Mutating a nanobody against a MoaD/ThiS family protein

The target is a MoaD/ThiS family protein from an Elusimicrobiota bacterium: MNYTIECEVFGALQKKIKKNKFTLKIKEGTTYEQLLTKSLKFSPEHSRHLTIISNSKSVGDFSEKIPNKANIKVLMAIGGG

The starting nanobody, numbered sequentially like the target: QVQLQESGGGSVQAGGSLKLSCAASGRSLSDAGMGWFRQAPGQDREFVATISSGGAPYYADSVKGRFTISRDNAKNTGYLQMNSLKPEDTAVYYCAAIYLDRRRPFKQLIYWGQGTQVTVSS

Computed backbone of the complex, before any changes:
């Protein structure tokens, strides 16, 4: 586990996680998809409807790797299809 | 194809107000998330506010209590009301529309406007 990140979850997501702001340790190379589905335990279908703001930037491609010391906000779904 | 056109930018004195609009064409915003981002010279584009398709707003800490994001799906338009403006708010403001990509379940389609300049002088 080589990276440390800060996570903040909002709204109804707090109920599922039972926290609103917390620190996680993750392996170098962890993607945003893996954070949502493996670390935070959201289903894949639920995860694709969430919005991630990482270091104040919108993440459109969840296959991207999370940088060390990232500040990640997980919000209710922005888009639909 | 989604085109976004911002308007409402301009110059104001510190403490003043502006309201930005983001008109969308080519696709309905009713199933999109919307966001406002800003970019000062020499900096990366930063998050300001988002509003979900269901109308739930979220704000950066630096603008909470001063900015209000809203949307009018019937007019296919989003808005950013900016009050108590500070010189630090000077930037080009971009709207974004965010859709799910049906072909790539962990990739979202993000469309950007061309930007509108906001300048706040002391």
């Amino acid at each position: 586990m080589n990276y440390t990140i800060e996570c903040e979850v909002f709204g109804a997501l707090q109920k599922k996680i039972k926290k609103n702001k917390f620190t996680l340790k993750i392996k170098e190379g962890t993607t945003y998809e893996q954070l949502l589905t493996k670390s935070l335990k959201f289903s894949p279908e639920h995860s694709r409807h969430l919005t991630i703001i990482s270091n104040s930037k919108s993440v459109g491609d969840f296959s991207e790797k999370i940088p060390n010391k990232a500040n990640i906000k997980v919000l209710m779904a922005i888009g639909g299809g | 194809q989604v085109q976004l056109q911002e308007s409402g930018g301009g110059s104001v004195q510190a403490g003043g107000s502006l309201k930005l609009s983001c008109a969308a064409s080519g696709r309905s915003l009713s199933d999109a998330g919307m966001g406002w981002f800003r970019q000062a010279p020499g900096q990366d584009r930063e998050f300001v506010a988002t509003i979900s398709s269901g109308g739930a707003p979220y704000y950066a800490d630096s603008v909470k209590g001063r900015f209000t994001i809203s949307r009018d799906n019937a007019k296919n338009t989003g808005y950013l009301q900016m009050n108590s403006l500070k010189p630090e708010d000077t930037a080009v403001y971009y709207c974004a529309a965010i859709y799910l990509d049906r072909r790539r379940p962990f990739k979202q389609l993000i469309y950007w406007g061309q930007g509108t300049q906001v300048t706040v002088s002391s």

Every structure and binding effect here is a model's prediction, presumably a reasonable guess, but never a measurement.

What do Ala32→Arg, Pro105→Ile and Phe106→Val do to the nanobody? Predicted affinity is much lower, with no reliable binding pose. In the parent, Pro105 in the CDR3 loop touches the target's Arg48, while Phe106 nestles among target residues Glu33, Thr37, Pro44, Ser47 and Phe62. Valine may fill that pocket poorly, though any of the mutations could contribute.

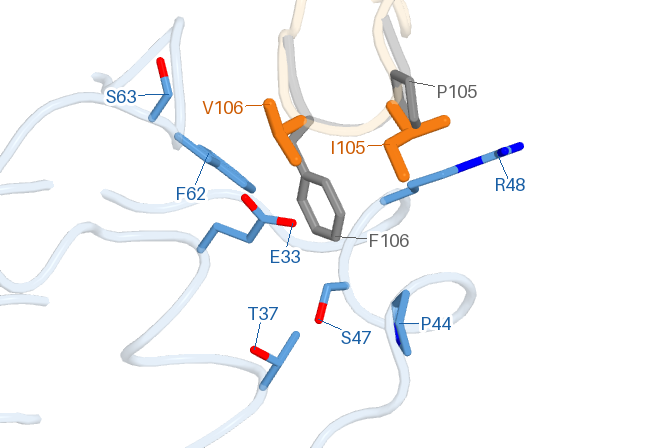
Phe106→Val and Pro105→Ile near target Glu33, Arg48 and Phe62, with old side chains gray, new ones orange and target residues blue. Here and below, any dashes link polar atoms that lie close in one sampled model; the description keeps to bonds found in a majority of the models.

How about Asp31→Ser, Ser53→Arg and Tyr99→Arg? Predicted affinity is about the same, and the parent stays. Position 31 in CDR1 makes no lasting contact either way, and the arginines only graze the target's tail, between Ala77 and Gly81.

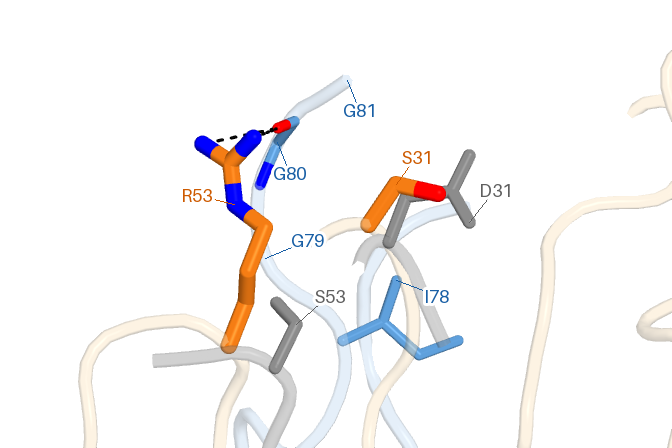
Ser53→Arg and Asp31→Ser beside target Ile78 through Gly81.

What happens with Tyr99→Asn, Leu100→Lys and Lys107→His, all in CDR3? The mutant has lower predicted affinity and cannot be placed with confidence. The parent's Leu100 rests against target His49, and its Lys107 against target Asp61. The mutations may sacrifice a greasy contact and a favorable charge, but their effects cannot be separated.

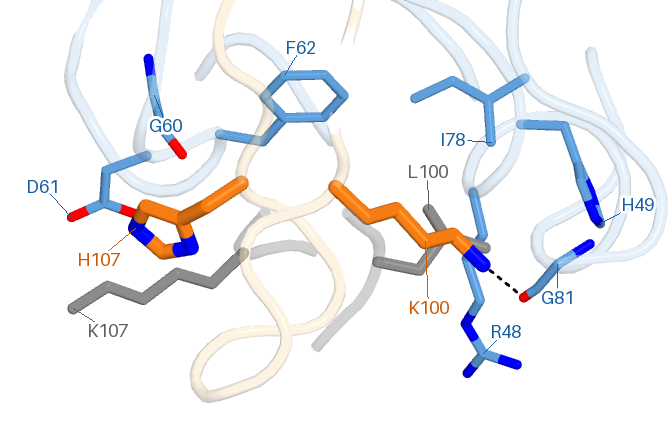
Leu100→Lys and Lys107→His with target Arg48, His49 and Asp61.

And Ala32→Leu, Pro105→Gly and Phe106→Met? Predicted affinity ends up much lower, without a trustworthy pose. Glycine could loosen the loop where proline meets target Arg48, and methionine lacks the flat ring that lies against target Phe62.

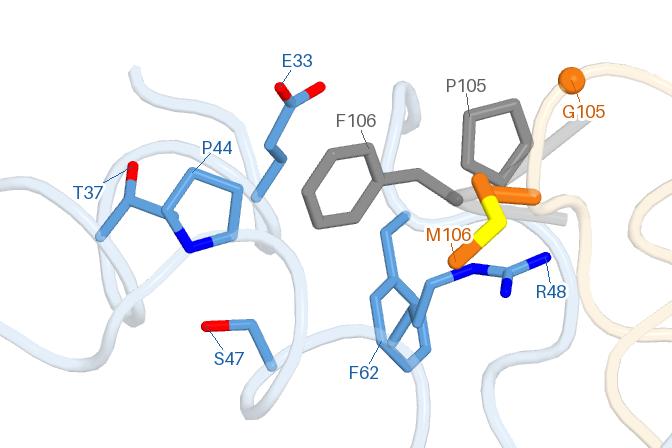
Phe106→Met and Pro105→Gly, laid onto the parent's pose, near target Arg48 and Phe62.

What comes of Gly33→Val, Pro105→Glu and Gln108→Val? Again predicted affinity is far lower and the pose uncertain. The parent's Gln108 hydrogen-bonds to the backbone of target Leu50 and touches target Phe62. Valine's side chain cannot make that bond, which may be part of the cost.

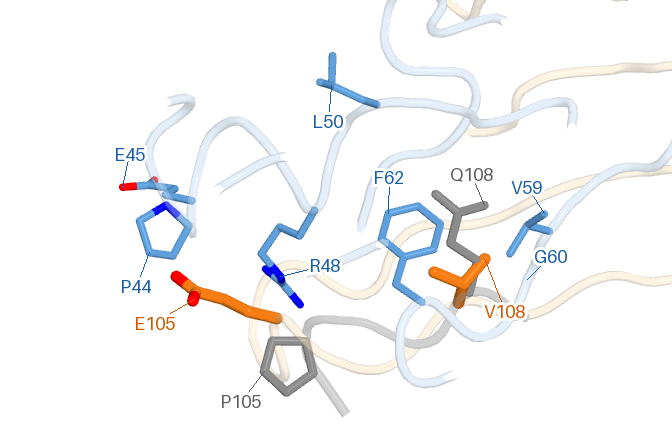
Gln108→Val and Pro105→Glu, laid onto the parent's pose, near target Arg48, Leu50 and Phe62.

How does Leu100→Tyr with Phe106→Leu fare? It yields much lower predicted affinity and no dependable pose. Tyrosine adds bulk beside target His49, while leucine removes the ring from the pocket. Every aliphatic replacement at 106 has fared badly, though always alongside other mutations.

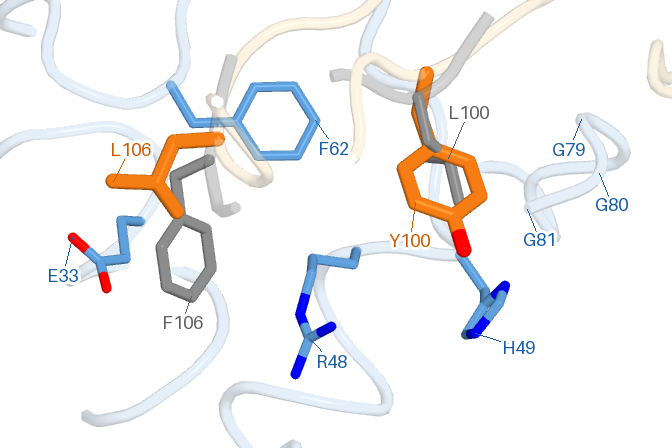
Phe106→Leu and Leu100→Tyr with target Glu33, His49 and Phe62.

What about Phe106→Trp alone? Predicted affinity is higher, and this mutant becomes the parent. Tryptophan keeps the backbone hydrogen bond to target Phe62 and most of the packing, trading target Thr37 for Arg48. It also hydrogen-bonds to target Glu33, so the gain plausibly comes from a broader ring that carries a donor.

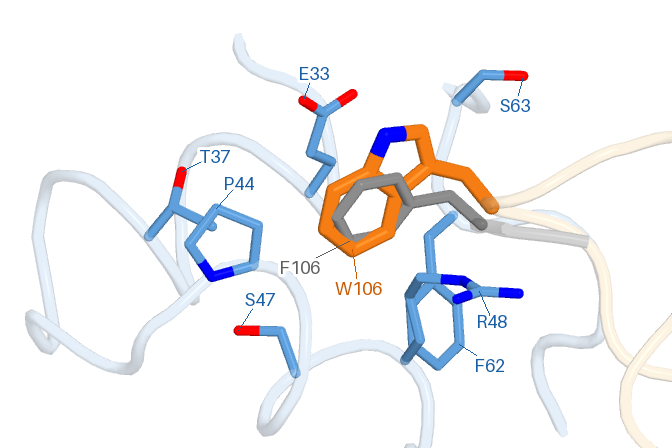
Phe106→Trp among target Glu33, Pro44, Arg48 and Phe62.

What does Trp106→Gly do? It gives lower predicted affinity. The backbone bond to target Phe62 survives, but all the ring's contacts vanish. New contacts elsewhere, including a salt bridge from Lys107 to target Asp61, apparently cannot make up for an empty pocket.

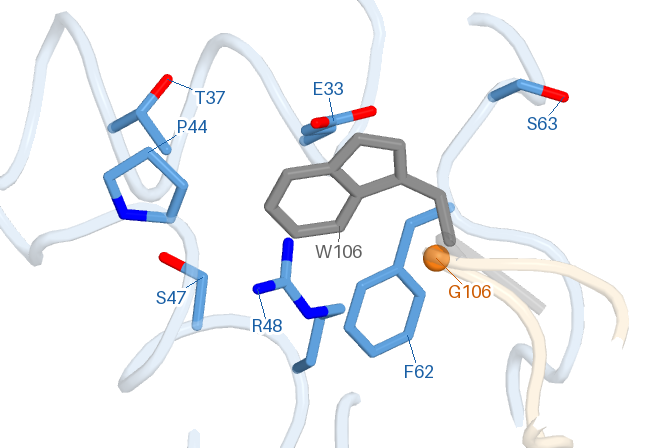
Trp106→Gly among target Glu33, Pro44, Arg48 and Phe62.

What if Tyr58→Met is paired with Pro105→Tyr? Predicted affinity is much higher, and both are kept. In CDR2, Tyr58 touches target Met76, whereas flexible Met58 also reaches Phe10 and Leu75 on the target's hydrophobic strands. Tyr105 lies against target Pro44 and Arg48 and hydrogen-bonds to both the side chain and backbone of target Glu45, which proline's side chain cannot do. Either mutation, or both, could drive the gain.

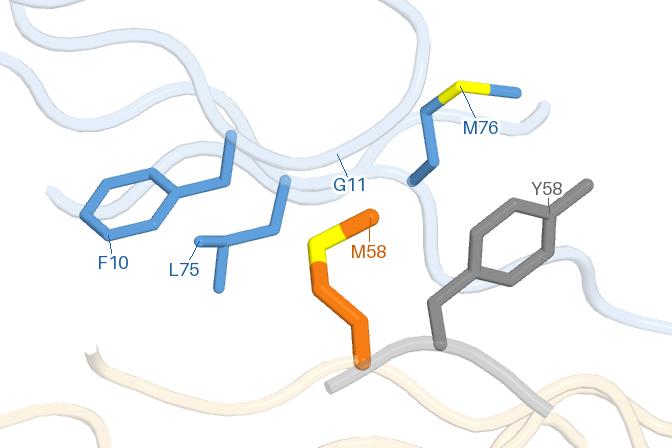
Tyr58→Met beside target Phe10, Leu75 and Met76.

Where do Asp31→Asn, Gly33→Ala and Thr50→Glu lead? To lower predicted affinity, so the parent stays. Glu50 in CDR2 swaps threonine's contact with target Ala77 for a hydrogen bond to target Thr51. Neither Asn31 nor Ala33 holds a contact, and the binder's Ser53 loses a backbone bond to target Ile78.

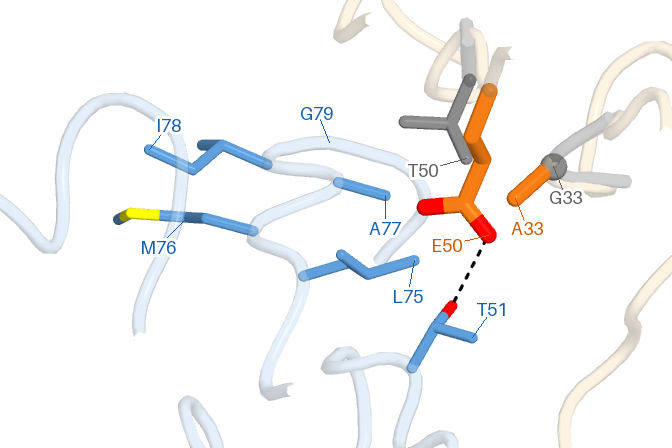
Thr50→Glu and Gly33→Ala near target Thr51, Ala77 and Ile78.

And Gly33→Ala and Thr50→Glu with Lys107→Ser? This time predicted affinity is higher, and all three carry forward. Ala33 meets target Ala77, Glu50 adds packing against target Thr51 and Leu75 to its hydrogen bond, and the binder's Asp31 gains a backbone bond to target Gly79. Ser107, like the lysine, only skims target Gly60 and Asp61, so its own contacts do not explain the reversal.

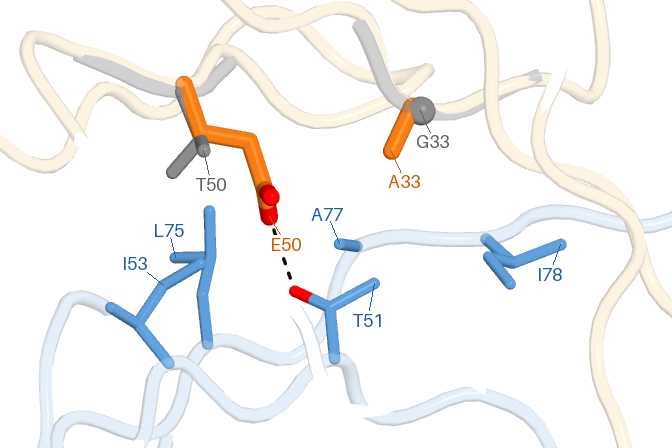
Thr50→Glu and Gly33→Ala near target Thr51, Leu75 and Ala77, with the old binder laid onto the new pose.

What follows from Asp31→Asn, Ser52→Ala and Tyr99→Val? Higher predicted affinity makes this the next parent. Little changes locally: Asn31 keeps the backbone bond to target Gly79, Ala52 still touches target Leu75 and Ala77, and Val99 only brushes target Ile78. Alanine may suit its nonpolar neighbors better, and the binder's Ser53 gains a hydrogen bond to the backbone of target Ala77, but no single mutation can be credited.

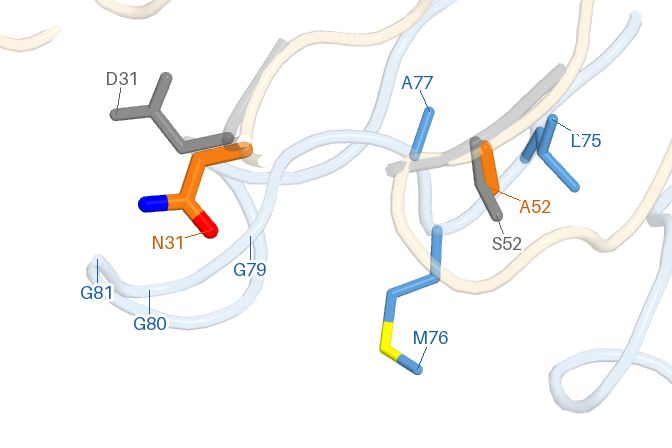
Asp31→Asn and Ser52→Ala along target Leu75, Ala77 and Gly79.

What about going back with Trp106→Phe? Predicted affinity is essentially unchanged, and tryptophan stays. Phenylalanine gives up target Thr37 and Ser47 but holds Glu33, Pro44 and Phe62. In this parent tryptophan lacks its hydrogen bond to target Glu33, which may be why either ring serves.

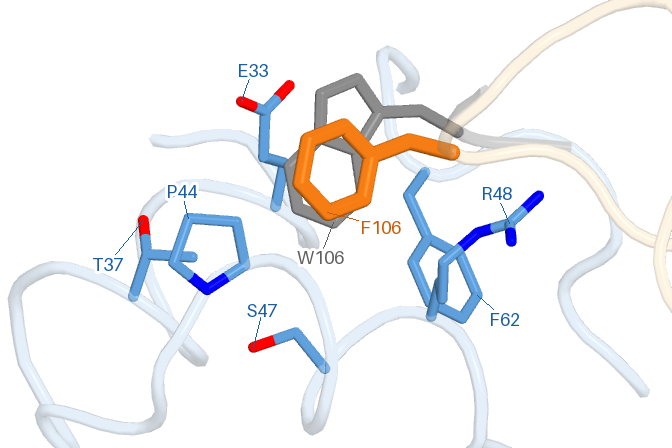
Trp106→Phe among target Glu33, Pro44 and Phe62.

What if Met58→Tyr and Tyr105→Pro accompany Trp106→Phe? Predicted affinity is far lower. Pro105 loses the hydrogen bonds to target Glu45 and hardly reaches target Arg48. Tyr58 keeps target Phe10 and Leu75 and bonds to the backbone of target Met76, but lets go of Lys73 and Val74. Since Trp106→Phe alone is neutral, the loss probably lies with 58, 105 or both.

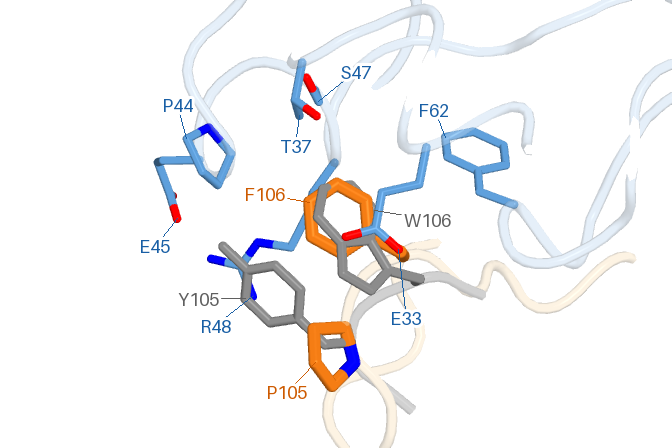
Trp106→Phe and Tyr105→Pro near target Glu45, Arg48 and Phe62.

How does Ala32→Arg do by itself? Its predicted affinity is lower than the parent's. Both residues only graze target Ala77, so arginine's bulk and charge find no partner. The effect may be indirect, as Asn31 loses its packing against target Gly79, and Gln108 its contact with target Ile78.

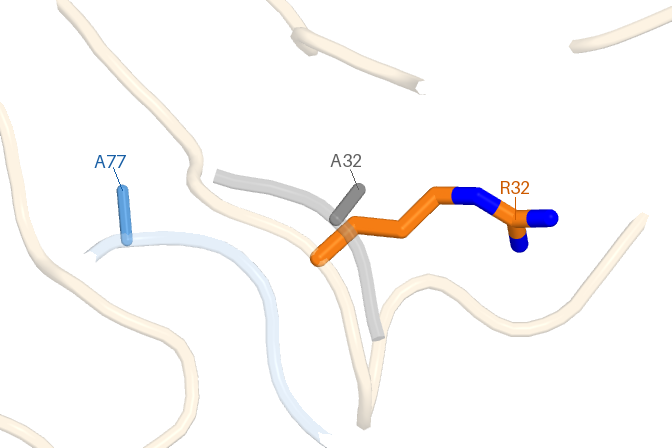
Ala32→Arg beside target Ala77.

And Leu100→Pro? Predicted affinity comes out lower. Leucine spans target Arg48, His49 and Ile78, while proline retains only Arg48. Its short, rigid ring probably covers too little of this patch, despite some new contacts from neighboring CDR3 residues.

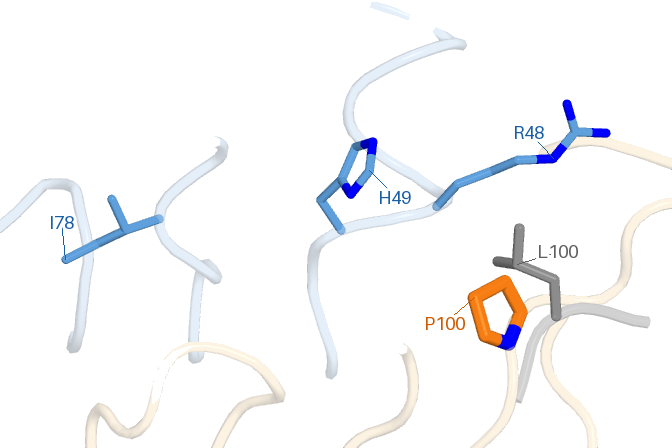
Leu100→Pro with target Arg48, His49 and Ile78.

The best design is thus the parent carrying Asn31, Ala33, Glu50, Ala52, Met58, Val99, Tyr105, Trp106 and Ser107. It has a confidently modelled interface and much higher predicted affinity than the start.

Its sequence: QVQLQESGGGSVQAGGSLKLSCAASGRSLSNAAMGWFRQAPGQDREFVAEIASGGAPMYADSVKGRFTISRDNAKNTGYLQMNSLKPEDTAVYYCAAIVLDRRRYWSQLIYWGQGTQVTVSS

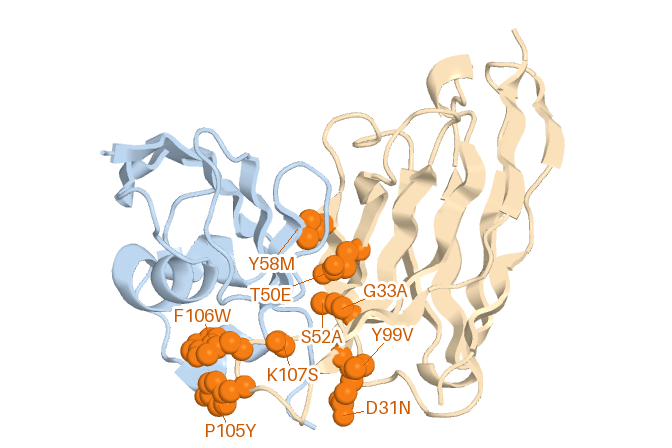
The final complex, with the target pale blue, the binder pale orange and side chains that differ from the start as orange spheres.

For this target, the predictions favor a CDR3 anchored by an aromatic ring at 106, tryptophan or phenylalanine, between the target's helical residues and Phe62. Around it, they favor Tyr105 hydrogen-bonding to target Glu45, Leu100 covering target Arg48, His49 and Ile78, and Gln108 bonding to the target's backbone.

On the target's strands, they favor flexible, hydrophobic Met58 against Phe10 and Leu75. Small alanines at 33 and 52 fit beside target Ala77, while binder positions 31 and 53 hold the tail's backbone. Glu50 offers target Thr51 a hydrogen-bond acceptor, though it and Ala33 are favored only in some combinations. The predictions argue against a nonaromatic residue at 106, proline at 100, arginine at 32, and returning 58 and 105 together to tyrosine and proline.